Scientist: What is the target, and where does the binder sit?

Colleague: It is a putative pre-16S rRNA nuclease from Alphaproteobacteria, possibly just one domain. The site spans helical surface and neighbouring loops, with hydrophobic and charged side chains close together. All structures and binding outcomes here are computed predictions, not measurements.

Scientist: The target sequence is: MIVQDVQEFKHRLKKEQRILGIDYGEKNIGIALSDTRRKIATPFKIIQSKGMQQDAISIIGFLEEMDAGGVVIGFPLNMNGTEGERCRATRAFVKHITLLDECPVVLWDERLSTKAVEDCMIGGNMSRKKRKKNVDKVAATYILQGVLDCLSLHSE

The starting design, an 86-residue minibinder, is: SEEEELEEEIEDLKEDIALKFKNLPILRRVMPKIINKIINLIEKGAPEKEIEEAVNRLAKVIALYFSLVPMTENDIVELKIKMAMQ

Modelled complex:
């Protein structure tokens, strides 16, 4: 089920369940995994896309294997905030996932993840060039980390 | 080279077949979860539309499962052909 609010997303997770982060690309799918406290995102896998049906089955397998209770997937809006072809593809992919599993799914504006992660890196005195390079190389991890950081800021 | 390309195609096809064999058991585990959901909805007196949606989910997952078997068989046939070309 698609959830709009990250706090509602969090409330649907069971204790110590992890979160998968997904960067759904045309040829490859980047996958990140949270720890059980949902504080740190790490790269998990990159898989070659074999069509949305099989890709979704693979995601369900990873949810099962890693005891993950939710999915965060990047939503690549155009710079003006409109949906392009990649957003429609992402929605179609999520539909295949929700067919197979009832876990909560958040469509995460990639501009928010990049900004949140960059703000954190600036606080750590990392250069702008290194920050940009890291975002480009590990998109799924940055998408997931952005959500995890958002959850931590509202943690009680 | 054409020989290197054929070897890559053979390896890609082996990976495709292995993926489908991995995915079939995953779908088999999904089916009982949906069945249990349907049972739970009935027991708690959920709206009939919600029950129907869960039944439709099960039907789609069953159809997906049975579609993968002939796809896997076709991949195995193609693999045999390509290996014979070596």
């Amino acid at each position: 089920m698609i959830v709009q609010d990250v706090q509602e997303f969090k409330h649907r997770l069971k204790k110590e369940q992890r979160i998968l982060g997904i960067d759904y690309g045309e040829k490859n799918i980047g996958i990140a995994l949270s720890d059980t406290r949902r504080k740190i995102a790490t790269p998990f896998k990159i898989i070659q896309s074999k069509g949305m049906q099989q890709d979704a089955i693979s995601i369900i397998g990873f949810l099962e294997e890693m005891d993950a209770g939710g999915v965060v997937i990047g939503f690549p809006l155009n710079m003006n905030g409109t949906e392009g072809e990649r957003c429609r593809a992402t929605r179609a992919f999520v539909k295949h996932i929700t067919l197979l599993d009832e876990c909560p799914v958040v469509l995460w504006d990639e501009r928010l993840s990049t900004k949140a992660v960059e703000d954190c890196m600036i606080g750590g005195n990392m250069s702008r060039k290194k920050r940009k390079k890291n975002v480009d190389k590990v998109a799924a991890t940055y998408i997931l980390q952005g959500v995890l950081d958002c959850l931590s800021l509202h943690s009680e | 080279s054409e020989e290197e390309e054929l070897e890559e195609e053979i390896e890609d096809l082996k990976e495709d077949i292995a993926l489908k064999f991995k995915n079939l058991p995953i779908l088999r585990r999904v089916m009982p979860k949906i069945i249990n959901k349907i049972i739970n909805l009935i027991e708690k007196g959920a709206p009939e539309k919600e029950i129907e949606e869960a039944v439709n989910r099960l039907a789609k997952v069953i159809a997906l499962y049975f579609s993968l078997v002939p796809m896997t068989e076709n991949d195995i046939v193609e693999l045999k052909i390509k290996m014979a070309m070596q």

How do they meet?

Colleague: The binder's first two helices lay Ile26, Leu27, Val30, Val61 and Leu64 over a hydrophobic patch that includes target Ile57, Leu99 and Leu100. Around it, salt bridges reach target Lys50, Glu64 and Glu102. Each round edits the binder, starting from the best design so far, the incumbent.

Scientist: Would Lys20Leu with Lys37Arg beat the starting design?

Colleague: No, it is predicted to fall far short. Both edits lie in the first helix. Arg37 keeps the lysine's salt bridge to target Glu102, and position 20 still only grazes target Gln54. Elsewhere, binder Asp16 stops resting against target Lys50, and binder Asn23 loses its hydrogen bond to target Gln54. Those losses may matter, but neither edit can be singled out.

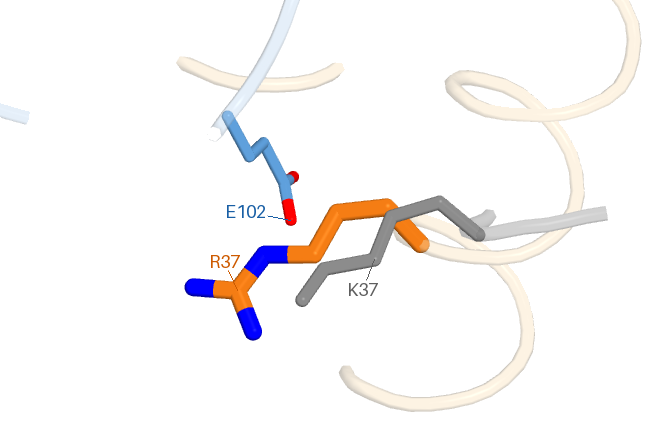
Lys37Arg beside target Glu102, with the old side chain gray, the new one orange and target residues blue. Only one of the repeated predictions is pictured each time, with dashes for its possible hydrogen bonds; only those that persist from model to model count as bonds in the text.

Scientist: Is Ala59Gly likely to hurt the interaction?

Colleague: No, predicted binding stays about the same, so the incumbent stands. Neither residue makes a steady target contact from this second-helix position. Glycine generally destabilises helices, but no cost shows here.

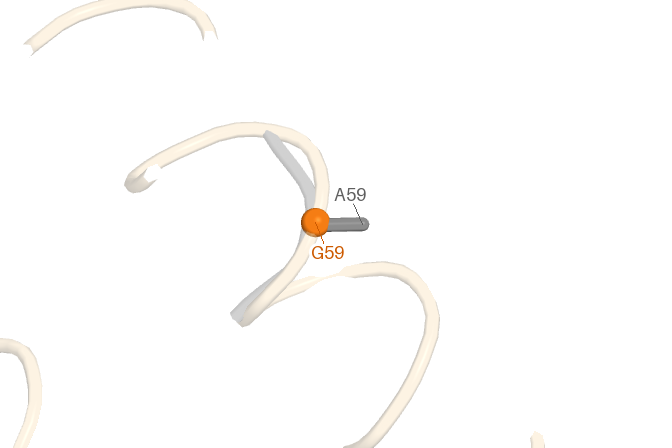
Ala59Gly, with no target residue near enough to draw.

Scientist: Should Ile34Val with Leu64Phe bind worse than the incumbent?

Colleague: Yes, far worse in the prediction. Binder Ile34, in the first helix, only brushes target Leu99, while Leu64, in the second, lies against target Gln53 and Ile57. The variant cannot be placed reliably, so its contacts are unknown. A rigid aromatic ring may crowd the leucine's space, though the smaller valine could contribute.

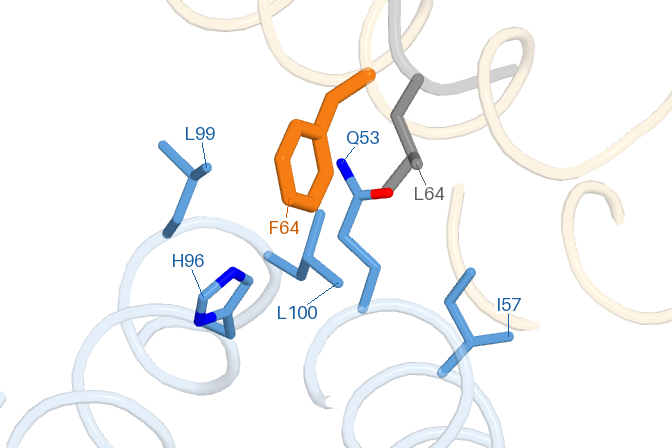
Leu64Phe with target Gln53, Ile57, His96, Leu99 and Leu100.

Scientist: What is the expected effect of Leu19Ile with Leu68Phe?

Colleague: They are expected to weaken binding. Ile19, in the first helix, leans on target Lys50 as leucine does. Phe68, in the second, turns a glancing contact with target Gln54 and Ile57 into a close one. However, binder Leu27 loses target Leu100, and binder Asp16 no longer rests against target Lys50. Extra contact in one place may disturb the fit elsewhere.

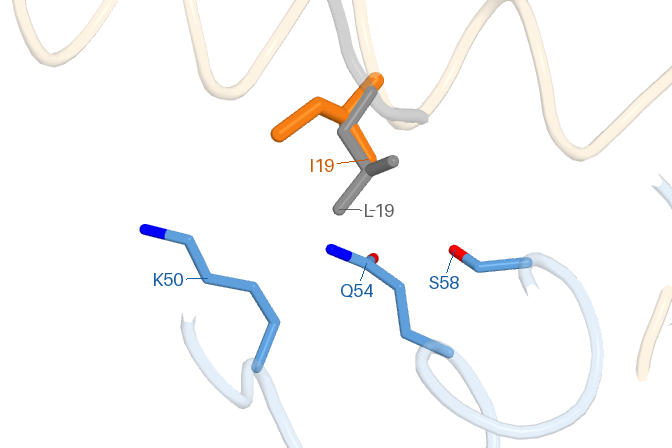
Leu19Ile with target Lys50, Gln54 and Ser58.

Scientist: Would a variant with Arg29Asp, Lys60Arg and Leu64Met beat the incumbent?

Colleague: No, it is predicted to trail far behind, with no dependable binding geometry. In the incumbent, Arg29 forms a salt bridge with target Glu64, Lys60 lies along target Leu99, and Leu64 meets target Gln53 and Ile57. Aspartate would put like charges together, a plausible cause, but the other edits are not tested separately.

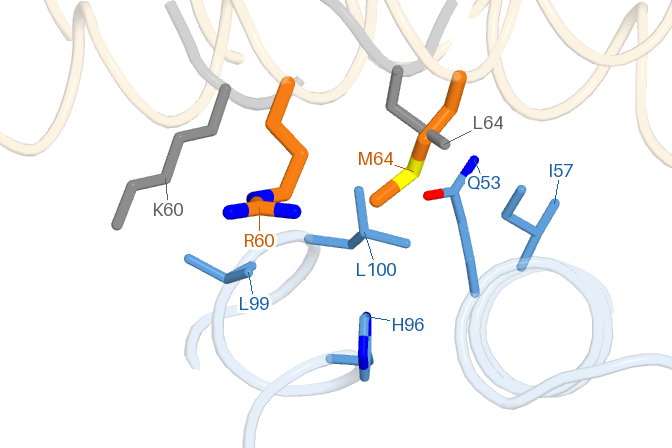
Leu64Met and Lys60Arg with target Gln53, Ile57, His96, Leu99 and Leu100.

Scientist: Are Lys22Met and Lys33Glu likely to hurt?

Colleague: Yes, predicted binding drops sharply, and the binder's placement becomes uncertain. Both sit in the first helix, where Lys22 has no steady partner and Lys33 pairs with target Glu64. Turning that attraction into repulsion is the likelier explanation, although this pair cannot prove it.

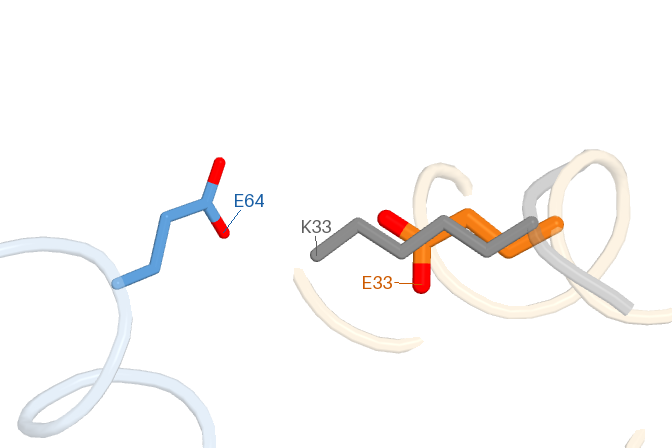
Lys33Glu with target Glu64.

Scientist: Should Leu27Arg bind worse than the incumbent?

Colleague: Yes, it is predicted to bind far worse. Binder Leu27 nestles against target Ile57 and Leu100, whereas the arginine variant finds no convincing arrangement. This edit comes alone, so the position clearly matters. Presumably a long, charged side chain is costly to bury among hydrophobic neighbours.

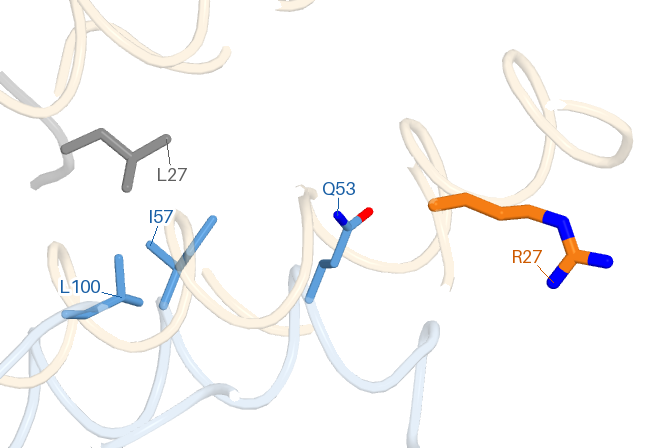
Leu27Arg, overlaid on the earlier design's pose, with target Gln53, Ile57 and Leu100.

Scientist: What is the expected effect of Leu19Val, Arg29Leu and Lys33Tyr?

Colleague: A large expected loss of binding, with no trustworthy placement. Valine shortens the side chain that meets target Lys50, and the other edits remove both positive charges paired with target Glu64. No negative charge is added, so losing the attraction may be enough, though the valine and the new side chains' shapes could also matter.

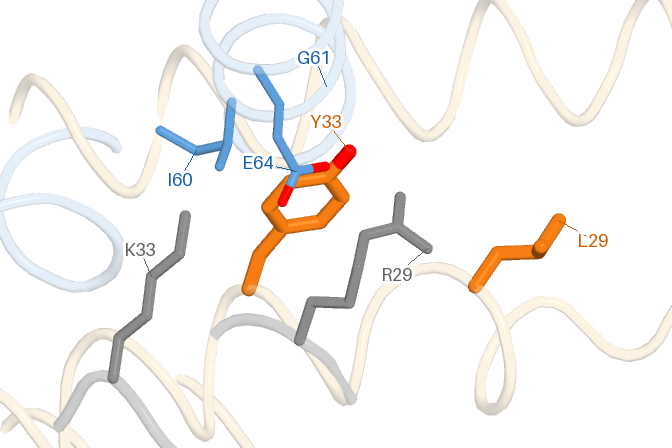
Arg29Leu and Lys33Tyr, overlaid on the earlier design's pose, with target Ile60, Gly61 and Glu64.

Scientist: Would Arg57Ile beat the incumbent?

Colleague: No, the prediction puts it far below. Binder Arg57, in the second helix, lies against target Leu99, hydrogen-bonds to its backbone and forms a salt bridge with target Glu102. With isoleucine, no reliable complex emerges. Its branched hydrocarbon side chain can make neither polar interaction, and losing one or both may explain the drop.

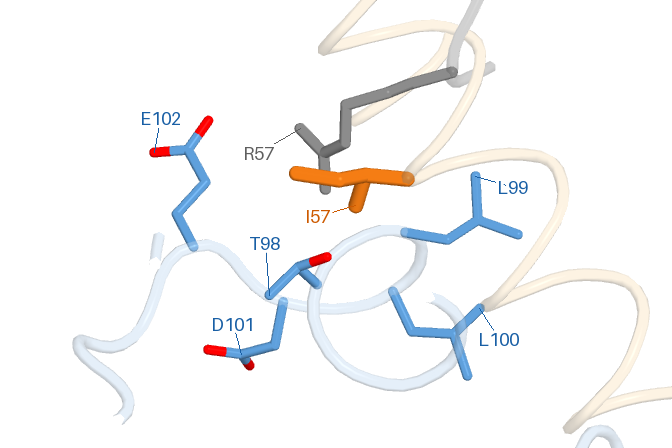
Arg57Ile, overlaid on the earlier design's pose, with target residues Thr98 through Glu102.

Scientist: Are Ile42Lys and Arg57Gln likely to hurt?

Colleague: No, together they are predicted to help, and this becomes the incumbent. Position 42, in the first helix, has no steady target contact either way. Gln57 keeps the hydrogen bond to the backbone of target Leu99, while giving up the salt bridge and the close side-chain contact. Binder Asp16 also eases off target Lys50. Beside the isoleucine result, this suggests that donating a hydrogen bond matters more at 57 than charge. The contacts don't explain the gain itself, which could come from either edit.

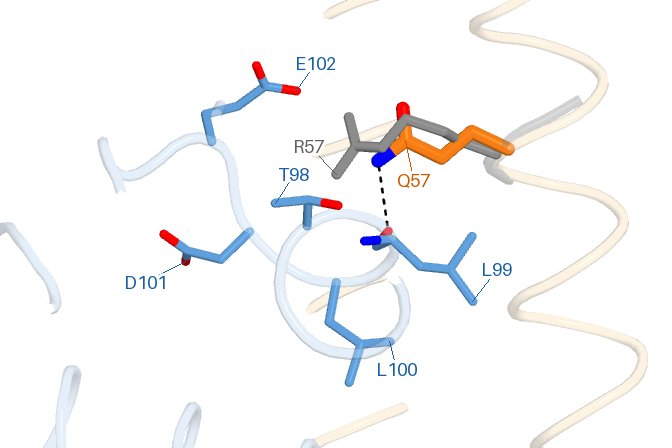
Arg57Gln with target residues Thr98 through Glu102.

Scientist: Should Asn23Gln bind worse than this new incumbent?

Colleague: No, it is predicted to bind better, and it is carried forward. In the incumbent, first-helix Asn23 hydrogen-bonds to the side chain and backbone of target Gln54 and touches target Ile57. Glutamine keeps all that, fits closely against Gln54 and adds a hydrogen bond to target Ser58. Its extra methylene seems to give the amide useful reach, outweighing binder Leu19's looser contact with target Lys50.

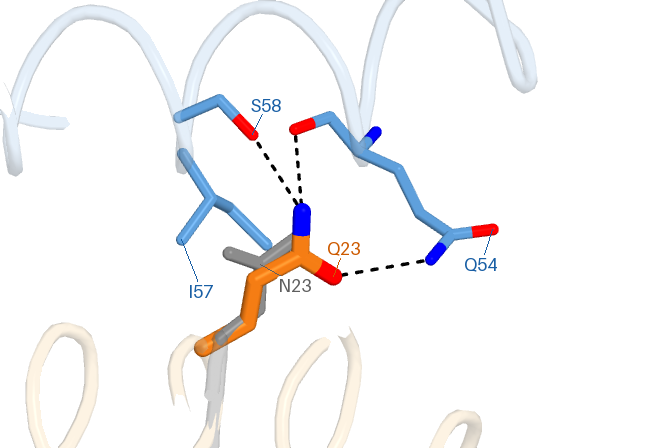
Asn23Gln with target Gln54, Ile57 and Ser58.

Scientist: What is the expected effect of Arg28Glu, Ile51Val and Pro70Gly?

Colleague: They are expected to strengthen binding, and all three join the incumbent. Position 28 is in the first helix and the others in the second. None touches the target steadily, before or after, so contacts offer no explanation. An effect on the binder's own shape or charge is possible.

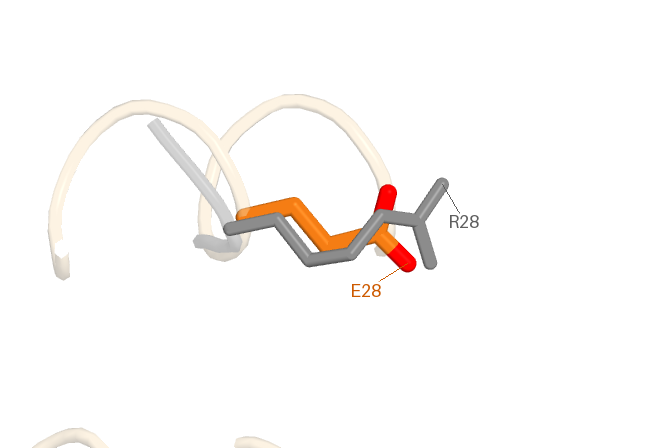
Arg28Glu, with no target residue near enough to draw.

Scientist: Would Leu19Gln, Lys60Leu and Val61Leu together beat the incumbent?

Colleague: No, predicted binding is far weaker. Position 19 stays marginal, and Leu60 lies against target Leu99 as lysine does. But Leu61 only skims target Leu99 and Leu100, where valine fits snugly. Binder Leu27 loses target Leu100 too, although binder Gln57 gains close contact with Leu99. The larger residue at 61 may unsettle the hydrophobic cluster, but it is not isolated.

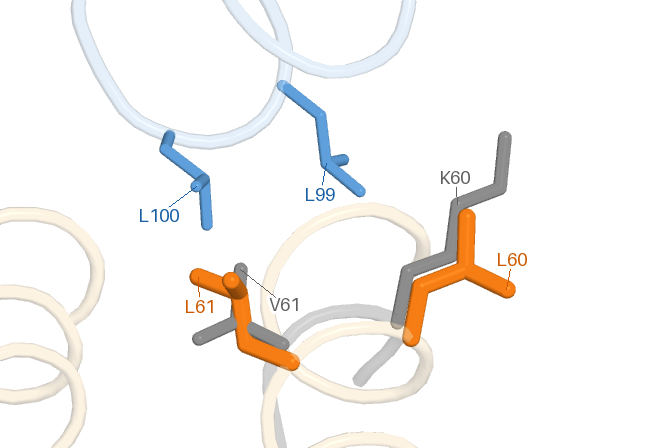
Val61Leu and Lys60Leu with target Leu99 and Leu100.

Scientist: Is Met71Gln likely to hurt?

Colleague: No, the predicted interaction is about unchanged, and the incumbent keeps methionine. Either side chain only grazes target Gln54 from the second helix, so polarity probably matters little there.

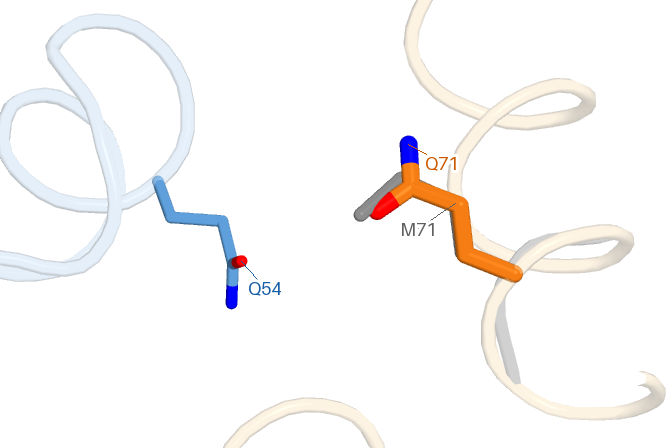
Met71Gln with target Gln54.

Scientist: Should Gln23Asn with Val30Lys bind worse than the incumbent?

Colleague: Yes, it is predicted to be worse. Asn23 keeps target Ile57 and Ser58 but loses glutamine's hold on Gln54. Lys30, in the first helix, retains valine's contact with target Leu100, hydrogen-bonds to its backbone and adds a salt bridge to target Asp101. Binder Leu19 regains target Lys50, but binder Lys33 loses target Glu64 and binder Val61 loses target Leu100. The result fits the earlier preference for glutamine at 23, leaving the lysine's own effect unclear.

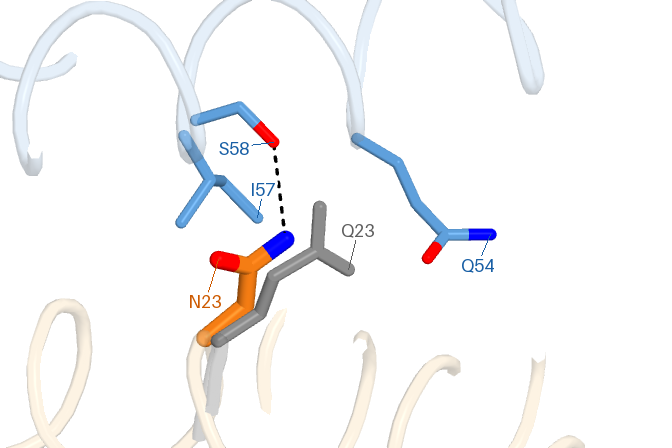
Gln23Asn with target Gln54, Ile57 and Ser58.

Scientist: What is the expected effect of Leu27Arg, Val61Met and Leu64Met?

Colleague: A steep expected decline, with no credible docking position. In the incumbent, these binder residues cover target Gln53, Ile57, Leu99 and Leu100. Leu27Arg is very damaging alone in the earlier prediction and could account for this, so we learn little about the flexible methionines.

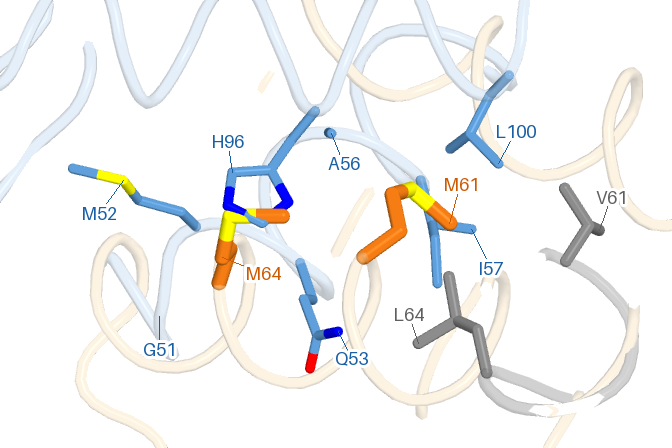
Leu64Met and Val61Met, overlaid on the earlier design's pose, with target residues including Gln53, Ile57, His96 and Leu100.

Scientist: Which design comes out best overall?

Colleague: The one carrying Asn23Gln, Arg28Glu, Ile42Lys, Ile51Val, Arg57Gln and Pro70Gly. It is predicted to bind far better than the start, with a confidently modelled interface.

Its sequence is: SEEEELEEEIEDLKEDIALKFKQLPILERVMPKIINKIINLKEKGAPEKEVEEAVNQLAKVIALYFSLVGMTENDIVELKIKMAMQ

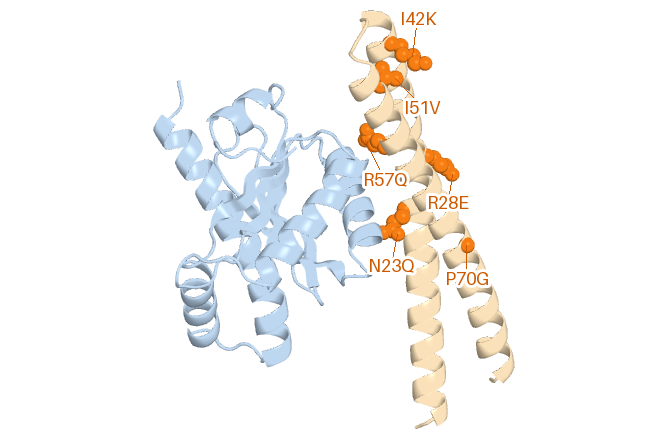
The final complex, with the target pale blue, the binder pale orange and side chains that differ from the start as orange spheres.

Scientist: So what does this target want from a binder?

Colleague: The predictions favor a snug aliphatic cluster, binder Ile26, Leu27, Val30, Val61 and Leu64, over target Ile57, Leu99 and Leu100. Around it, they favor glutamine at binder position 23 to reach target Gln54 and Ser58, and a hydrogen-bond donor at 57 for the backbone of target Leu99. The best design also keeps positive side chains at 29 and 33 facing target Glu64, Lys37 facing target Glu102, and Asp16 facing target Lys50.

The clearest things to avoid are arginine at binder position 27 and isoleucine at 57. Removing the positive charges at 29 and 33, or enlarging 61, 64 or 68, also looks unfavorable, though that evidence comes only from combined edits.